Sequence edits to a nanobody directed at a Chitinibacteraceae ferredoxin

Target ferredoxin: MPAVTFVSEKLTSPLTVHGEPGQRLIEVVRDQVSAGTLPMSWRCGQGTCGACVVRLLHEGQPRPVHLSGIERNVLIRIGLMAPSAARDQPDSPELPRLACHVTLDRELFVYF

Starting nanobody: QVQLVESGGGPVEAGGSLRLSCAASGRTSDIAFMAWFRQAPGKEREFLSVLFVYGGWTSIADSVKGRFTMSRDPAKITVYLQMNGLKPEDTAVYYCAALRMRPNFTLGDPDDYDDWGQGTQVTVSS

Backbone model:
């Protein structure tokens, strides 16, 4: 089961929870926000509002990220990505992501 | 395959200040946290501070809170320890350490850190 570790200035210490392979990160976020353990904002869960911005550190070797058109366009709209940016991006914690567009397949750290 | 290089140590008078630096080079892509520890002669390594290297989250040991501040260079994997109000009791070898991402860790436990620097001596005279 992939471990998800949340790190944020809004947390006293990192919070680790376990998800399921293939689960969307936003589902883990919703569960922890509902439980009162994660002070993270989210809104629509559909990847269009831009409220769920995170940065990711994945375990293991970097794998290229192929952003959906929707994720890229939202990131451009909210000012986090240049209008000229490609959909193919390096797997980097400097790359902003939307939690609703992230699928769990390995251990990751989530910075918000 | 990671090299951690501390700098900035040396002699200082009580009440003085020092700024330690630790630069990471080599395979740094999966380093999640960097920390400062110190070890005085005849004592165990003491946790001082830890920082998430891709953001601003930090934690500082109560014993040095208010005097020591940890920070990072956002452009690279480099962390700093600003030490103010130094006392003779702060005399120790100061170590930089890196914790690679993994699911189970205790940030204050030196045994959980994967890579260590050689250390830099800080000597506080009265």
């Amino acid at each position: 089961m992939p471990a998800v570790t949340f790190v944020s200035e809004k947390l006293t210490s990192p919070l680790t929870v376990h998800g399921e392979p293939g689960q969307r990160l936003i589902e883990v976020v919703r569960d922890q926000v509902s439980a009162g353990t994660l002070p993270m904002s989210w809104r629509c869960g559909q990847g269009t509002c831009g409220a769920c911005v995170v940065r990711l550190l994945h375990e293991g070797q970097p794998r290229p990220v192929h952003l959906s058109g929707i994720e890229r366009n939202v990131l451009i709209r909210i000012g986090l990505m240049a209008p000229s940016a490609a959909r193919d991006q390096p797997d980097s914690p400097e790359l902003p992501r939307l939690a609703c567009h992230v699928t769990l397949d390995r251990e990751l750290f989530v910075y918000f | 395959q990671v090299q951690l290089v501390e700098s900035g140590g040396g002699p200082v008078e009580a009440g003085g200040s020092l700024r330690l630096s630790c630069a990471a080079s080599g395979r740094t892509s999966d380093i999640a946290f960097m920390a400062w520890f110190r070890q005085a002669p005849g004592k165990e390594r003491e946790f001082l501070s830890v920082l998430f290297v891709y953001g601003g989250w930090t934690s500082i040991a109560d014993s040095v809170k208010g005097r020591f501040t940890m920070s990072r260079d956002p452009a690279k994997i480099t962390v700093y320890l600003q030490m103010n109000g130094l006392k003779p009791e702060d005399t120790a070898v100061y170590y930089c350490a890196a914790l690679r991402m993994r699911p189970n860790f205790t940030l204050g436990d030196p045994d959980d850190y994967d890579d260590w620097g050689q250390g830099t001596q800080v000597t506080v005279s009265s």

The site is a β-sheet face and its adjoining loops. Binder Phe33, Phe52 and Phe105 gather around target Phe109, while binder Trp57 lies against target Val7, Ser8 and Thr12 to Pro14. Both chains are numbered sequentially, and edits always refer to the binder. All structures, and all gains or losses in binding, are computational estimates rather than measurements. The baseline is the best design so far.

1. Round 1 makes G56R, M101P and P103E. Gly56 hydrogen-bonds through its backbone to target Glu9 and Tyr111, Met101 contacts target Leu57 to Glu59 and Glu107 to Phe109, and Pro103 meets target Glu107. Predicted affinity falls. The binder reorients, placing Pro101 by target Val7, Ser8 and Tyr111, perhaps because methionine helped anchor CDR3.

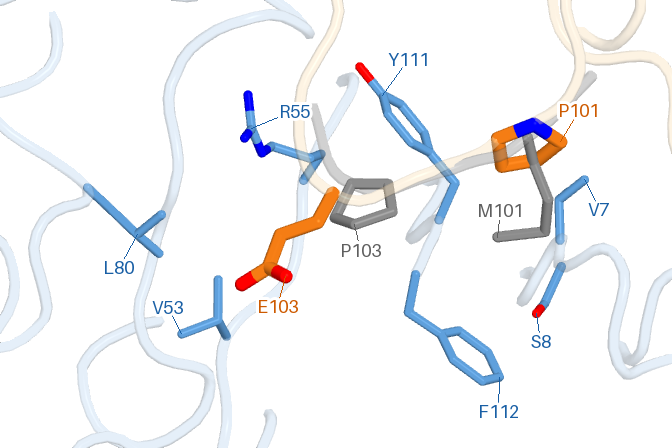
M101P and P103E near target Val7, Arg55 and Tyr111, with old side chains gray, new ones orange and target residues blue. Only one of the repeated predictions is pictured each time, with dashes for its possible hydrogen bonds; the text follows the consensus of the predictions, so the two can differ.

2. Round 2 combines I31F, Y54R, G55A and F105L. Ile31 and Gly55 make only glancing contacts; Tyr54 rests on target Leu57 and Pro93, and Phe105 on target Thr5, Pro14 and Phe109. The set is computed to be strongly unfavorable. No reliable pose emerges, possibly because two aromatic contacts are removed together.

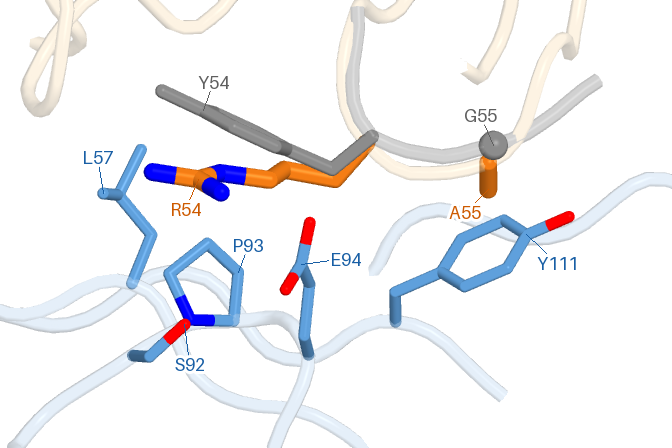
Y54R and G55A overlaid on the baseline pose, near target Leu57, Pro93 and Tyr111.

3. Round 3 introduces D30N, L99H and M101R. Of the original residues, only Met101 holds steady contact, around target Leu57 and Phe109. Predicted affinity falls sharply. Arg101 hydrogen-bonds to the backbone of target His58 and Gly60, but binder Phe105 loses target Phe109 and binder Leu107 loses target Pro14. The polar gains apparently cannot replace this packing.

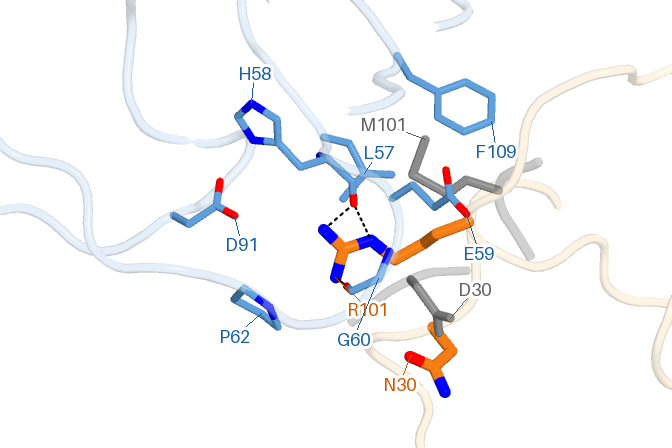
M101R and D30N beside target Leu57, His58 and Gly60.

4. Round 4 tests F33N, G55M and W57M. Phe33 contacts target Pro14 and Phe109, Gly55 grazes target Glu9 and Tyr111, and Trp57 both packs and hydrogen-bonds to the backbone of target Leu11. The edits are predicted to be severely damaging. The pose is unresolved, plausibly for want of the two rings.

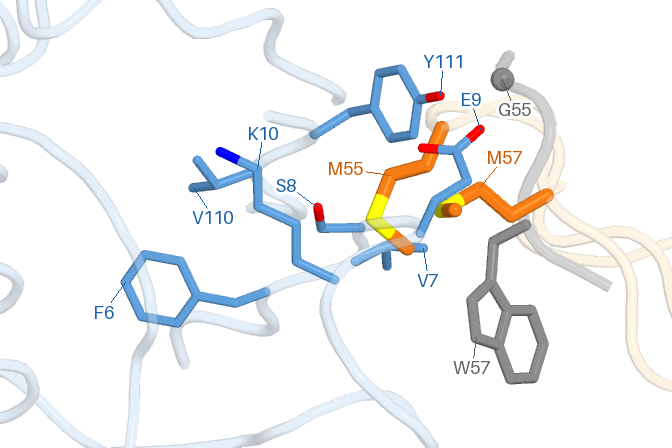
W57M and G55M overlaid on the baseline pose, near target Val7, Ser8 and Glu9.

5. Round 5 pairs M101P and P103E with F105I and D109N. The first three sites cover target Leu57, Glu107 and Phe109; Asp109 has no steady partner. The combination is predicted to destabilize the complex. Glu103 hydrogen-bonds to target His18 but approaches the like-charged Glu107, and Ile105 keeps only target Phe109. Repulsion and reduced packing may both contribute.

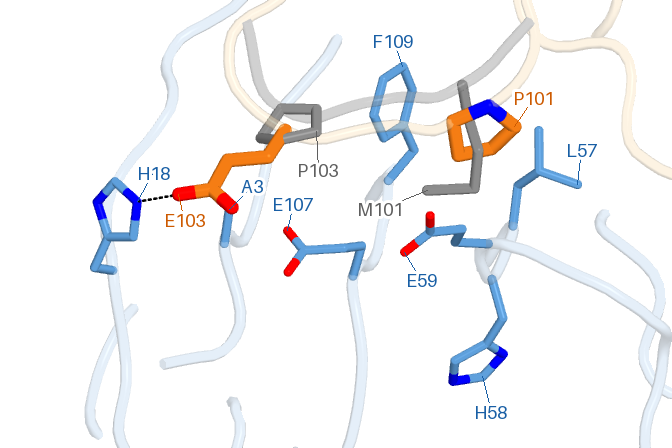
M101P and P103E with target His18, Leu57, Glu107 and Phe109.

6. Round 6 makes S29Y, D30N and P103E. Ser29 brushes target Leu57, Asp30 has no steady contact, and Pro103 lies against target Glu107. Predicted affinity rises, and all three edits enter the baseline. Tyr29 covers target Gly60 to Pro62, while Glu103 packs against target Ala3 and hydrogen-bonds to His18. The wider interface probably helps, although no edit is isolated.

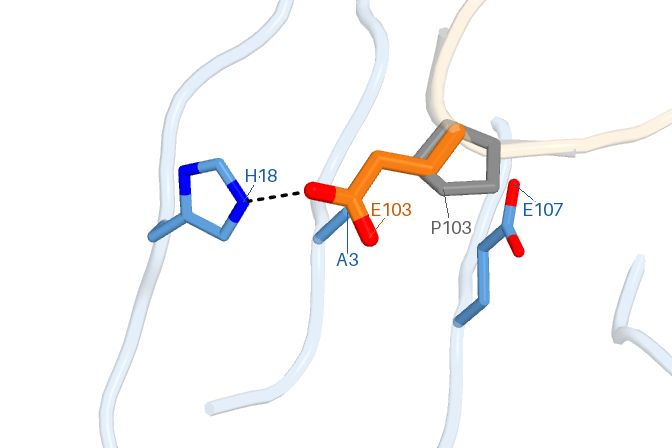
P103E with target Ala3, His18 and Glu107.

7. Round 7 applies N30Q, G55Q, F105N and L107Y. Asn30 and Gly55 touch the target lightly; Phe105 and Leu107 share target Pro14, with Phe105 also reaching Phe109. The result is computed to be highly unfavorable. No dependable pose is found, and a small amide at 105 may suit this nonpolar patch poorly.

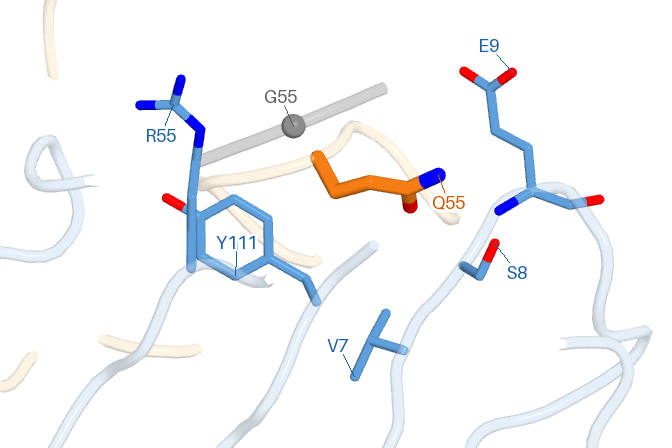
G55Q near target Val7, Glu9 and Tyr111.

8. Round 8 tests N30T, F33Y and R102Y. Asn30 skims target Leu57, Phe33 meets target Pro14 and Phe109, and the Arg102 backbone hydrogen-bonds to target Glu107. Predicted affinity falls steeply, and the pose is uncertain. Burying a hydroxyl at 33 could be costly, but the contacts do not settle the cause.

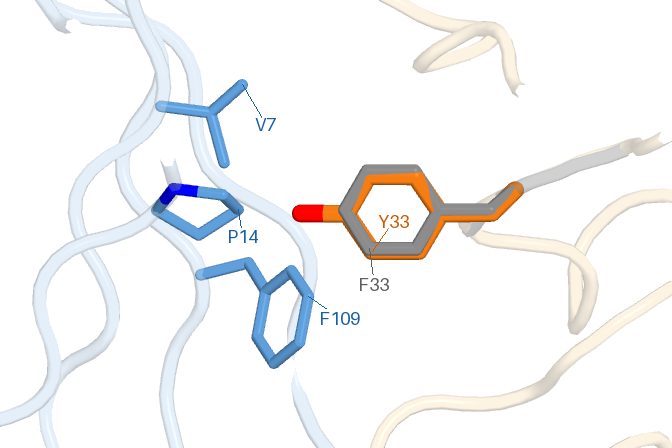
F33Y overlaid on the baseline pose, near target Val7, Pro14 and Phe109.

9. Round 9 combines Y29N, Y54T, R102I and F105Y. The original residues contact, respectively, target Gly60 to Pro62, Leu57 and Pro93, Glu107, and Pro14 and Phe109. These edits are predicted to destabilize the complex greatly. No convincing pose remains, perhaps because short polar side chains cannot cover what the two tyrosines did.

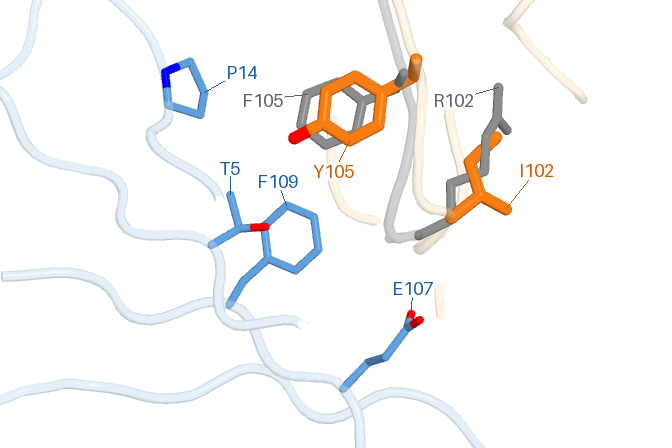
F105Y and R102I near target Pro14, Glu107 and Phe109.

10. Round 10 introduces Y29S, N30G and M101P, altering the residues that touch target Gly60 to Pro62, Leu57 and Phe109. A large fall in predicted affinity follows. The binder shifts, with Ser29 at target Thr12 and Pro101 at target Tyr111. Shrinking two neighboring anchors at once may release the original orientation.

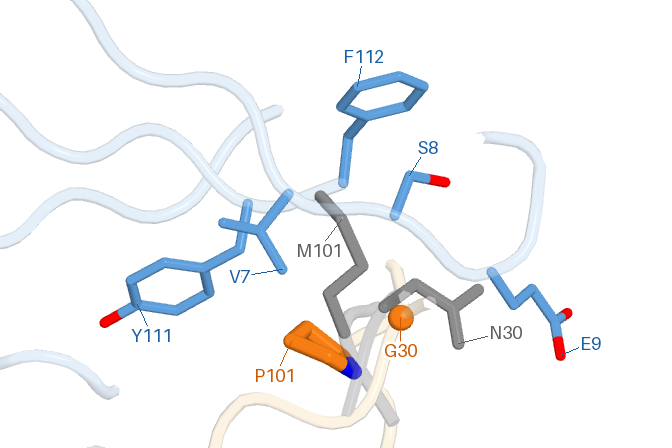
M101P and N30G near target Val7, Glu9 and Tyr111, with the old binder overlaid.

11. Round 11 makes Y29G, N30Y, E103S and F105Y. Tyr29 and Asn30 face the target's Leu57 to Pro62 stretch, Glu103 bonds to target His18, and Phe105 contacts target Pro14 and Phe109. The set is predicted to be very damaging. Placement becomes unreliable, suggesting that a tyrosine at 30 cannot offset the truncations at 29 and 103.

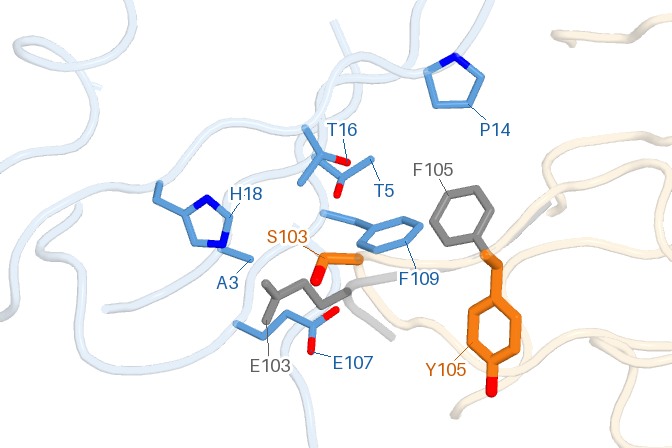
E103S and F105Y overlaid on the baseline pose, near target His18, Pro14 and Phe109.

12. Round 12 applies N30D, M101P and E103P. Asn30 grazes target Leu57, Met101 spans target Leu57 and Phe109, and Glu103 engages target Ala3, His18 and Glu107. Predicted affinity falls markedly. Pro101 again moves to target Val7, Ser8 and Tyr111 in a changed pose, possibly because two prolines restrict CDR3 and give up its reach.

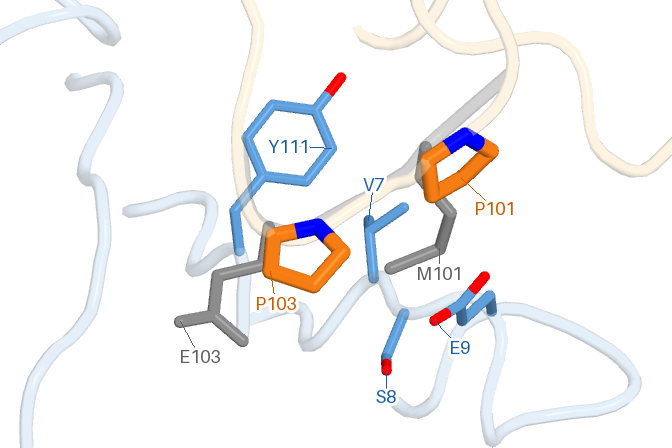
M101P and E103P near target Val7, Ser8 and Tyr111, with the old binder overlaid.

13. Round 13 tests G55I, G56R, M101P and E103F. Gly55 lightly touches target Glu9, Arg55 and Tyr111, Gly56 hydrogen-bonds to target Glu9 and Tyr111, Met101 spans target Leu57 and Phe109, and Glu103 bonds to target His18. The combination is computed to be favorable, and all four edits join the baseline. Ile55 packs against target Val7, Ser8 and Tyr111, Arg56 against Glu9, and Phe103 against Ala3, His18 and Glu107. Pro101 stays by target Leu57 and Phe109, and Asn30 gains hydrogen bonds to the target backbone at His58 and Gly60. Added nonpolar packing may hold the pose and let proline fit.

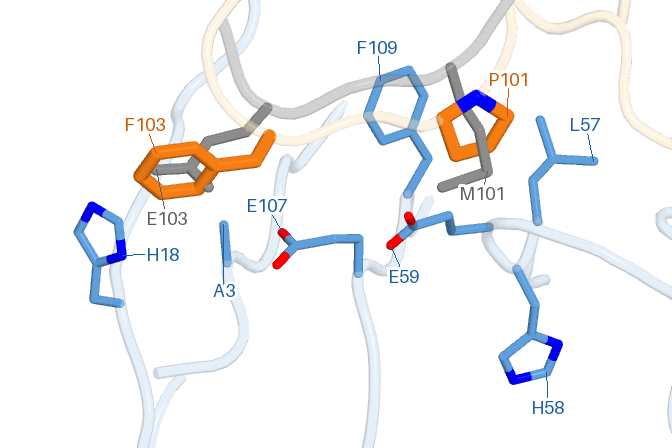
M101P and E103F with target Ala3, His18, Leu57 and Phe109.

14. Round 14 makes Y29F, Y54V, R56P and P101T. Tyr29 now hydrogen-bonds to target Asp91, Tyr54 contacts target Leu57, Pro93 and Tyr111, Arg56 meets target Glu9, and Pro101 sits by target Phe109. The edits are predicted to destabilize the complex severely. No firm pose results; losing the hydroxyl at 29 and the ring at 54 may contribute.

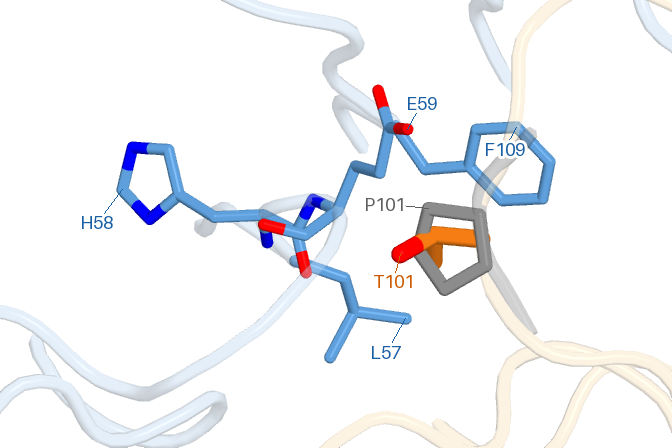
P101T overlaid on the baseline pose, near target Leu57, His58, Glu59 and Phe109.

15. Round 15 combines F52M, I55L, W57T and R102F. Phe52, Ile55 and Trp57 surround target Val7, while Arg102 brushes target Glu107 and Phe109. Predicted affinity drops far below the baseline. The pose is indeterminate, plausibly because the aromatic cluster in CDR2 is dismantled.

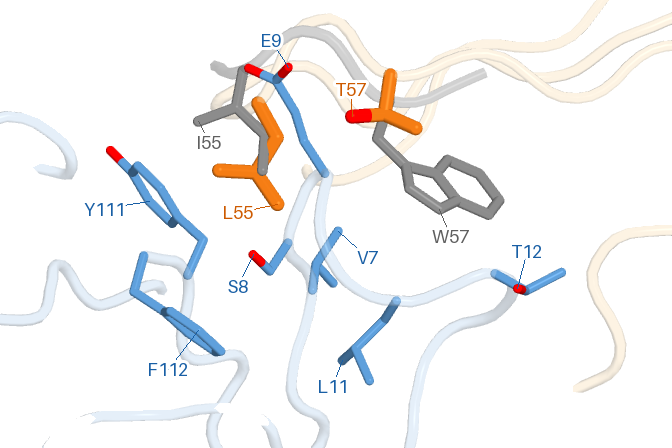
I55L and W57T overlaid on the baseline pose, near target Val7, Leu11 and Tyr111.

16. Round 16 introduces R56S, F103L and F105Y. Arg56 contacts target Glu9, Phe103 target Ala3, His18 and Glu107, and Phe105 target Thr5 and Phe109. The set is computed to be unfavorable. Ser56 retains its partner, but Leu103 keeps only target Glu107 and Tyr105 only target Phe109, so reduced coverage of the sheet is a likely cause.

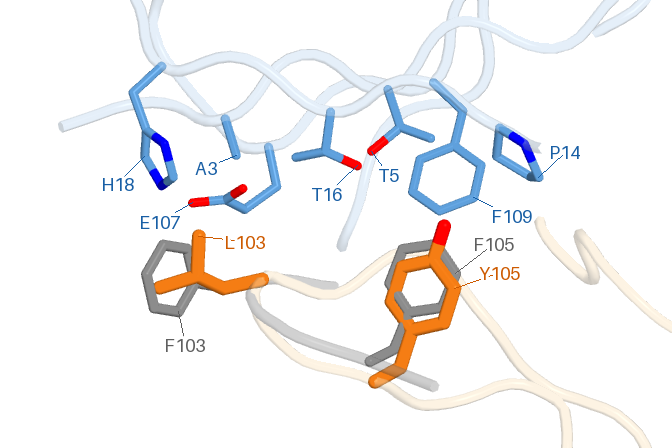
F103L and F105Y with target Ala3, Thr5, His18, Glu107 and Phe109.

The best design comes from round 13. It differs from the start by S29Y, D30N, G55I, G56R, M101P and P103F, and is predicted to bind much more strongly, with a confidently modelled interface.

Final nanobody: QVQLVESGGGPVEAGGSLRLSCAASGRTYNIAFMAWFRQAPGKEREFLSVLFVYIRWTSIADSVKGRFTMSRDPAKITVYLQMNGLKPEDTAVYYCAALRPRFNFTLGDPDDYDDWGQGTQVTVSS

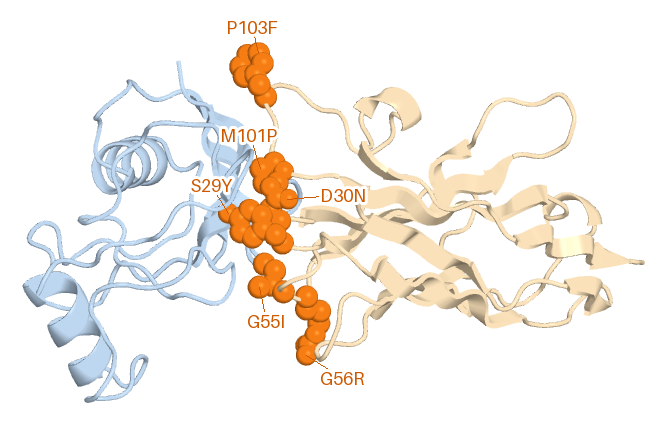
The final complex, with the target pale blue, the binder pale orange and side chains changed from the start as orange spheres.

The predictions favor broad aromatic coverage of this target's sheet: binder Phe33 and Phe105 at target Phe109, binder Phe52, Tyr54 and Trp57 across target Val7, Leu57 and Pro14, and binder Phe103 at target Ala3 and His18. Nonpolar Ile55 fills in beside target Val7 and Tyr111. At the rim, they favor hydrogen-bonding side chains, with binder Tyr29 reaching target Asp91 and binder Asn30 the target's loop backbone. Position 101 suits methionine or, with supporting packing, proline. The predictions discourage shrinking the aromatic anchors, adding hydroxyls at 33 or 105, or placing arginine at 101. Because every round changes several residues, these preferences are inferences from combinations.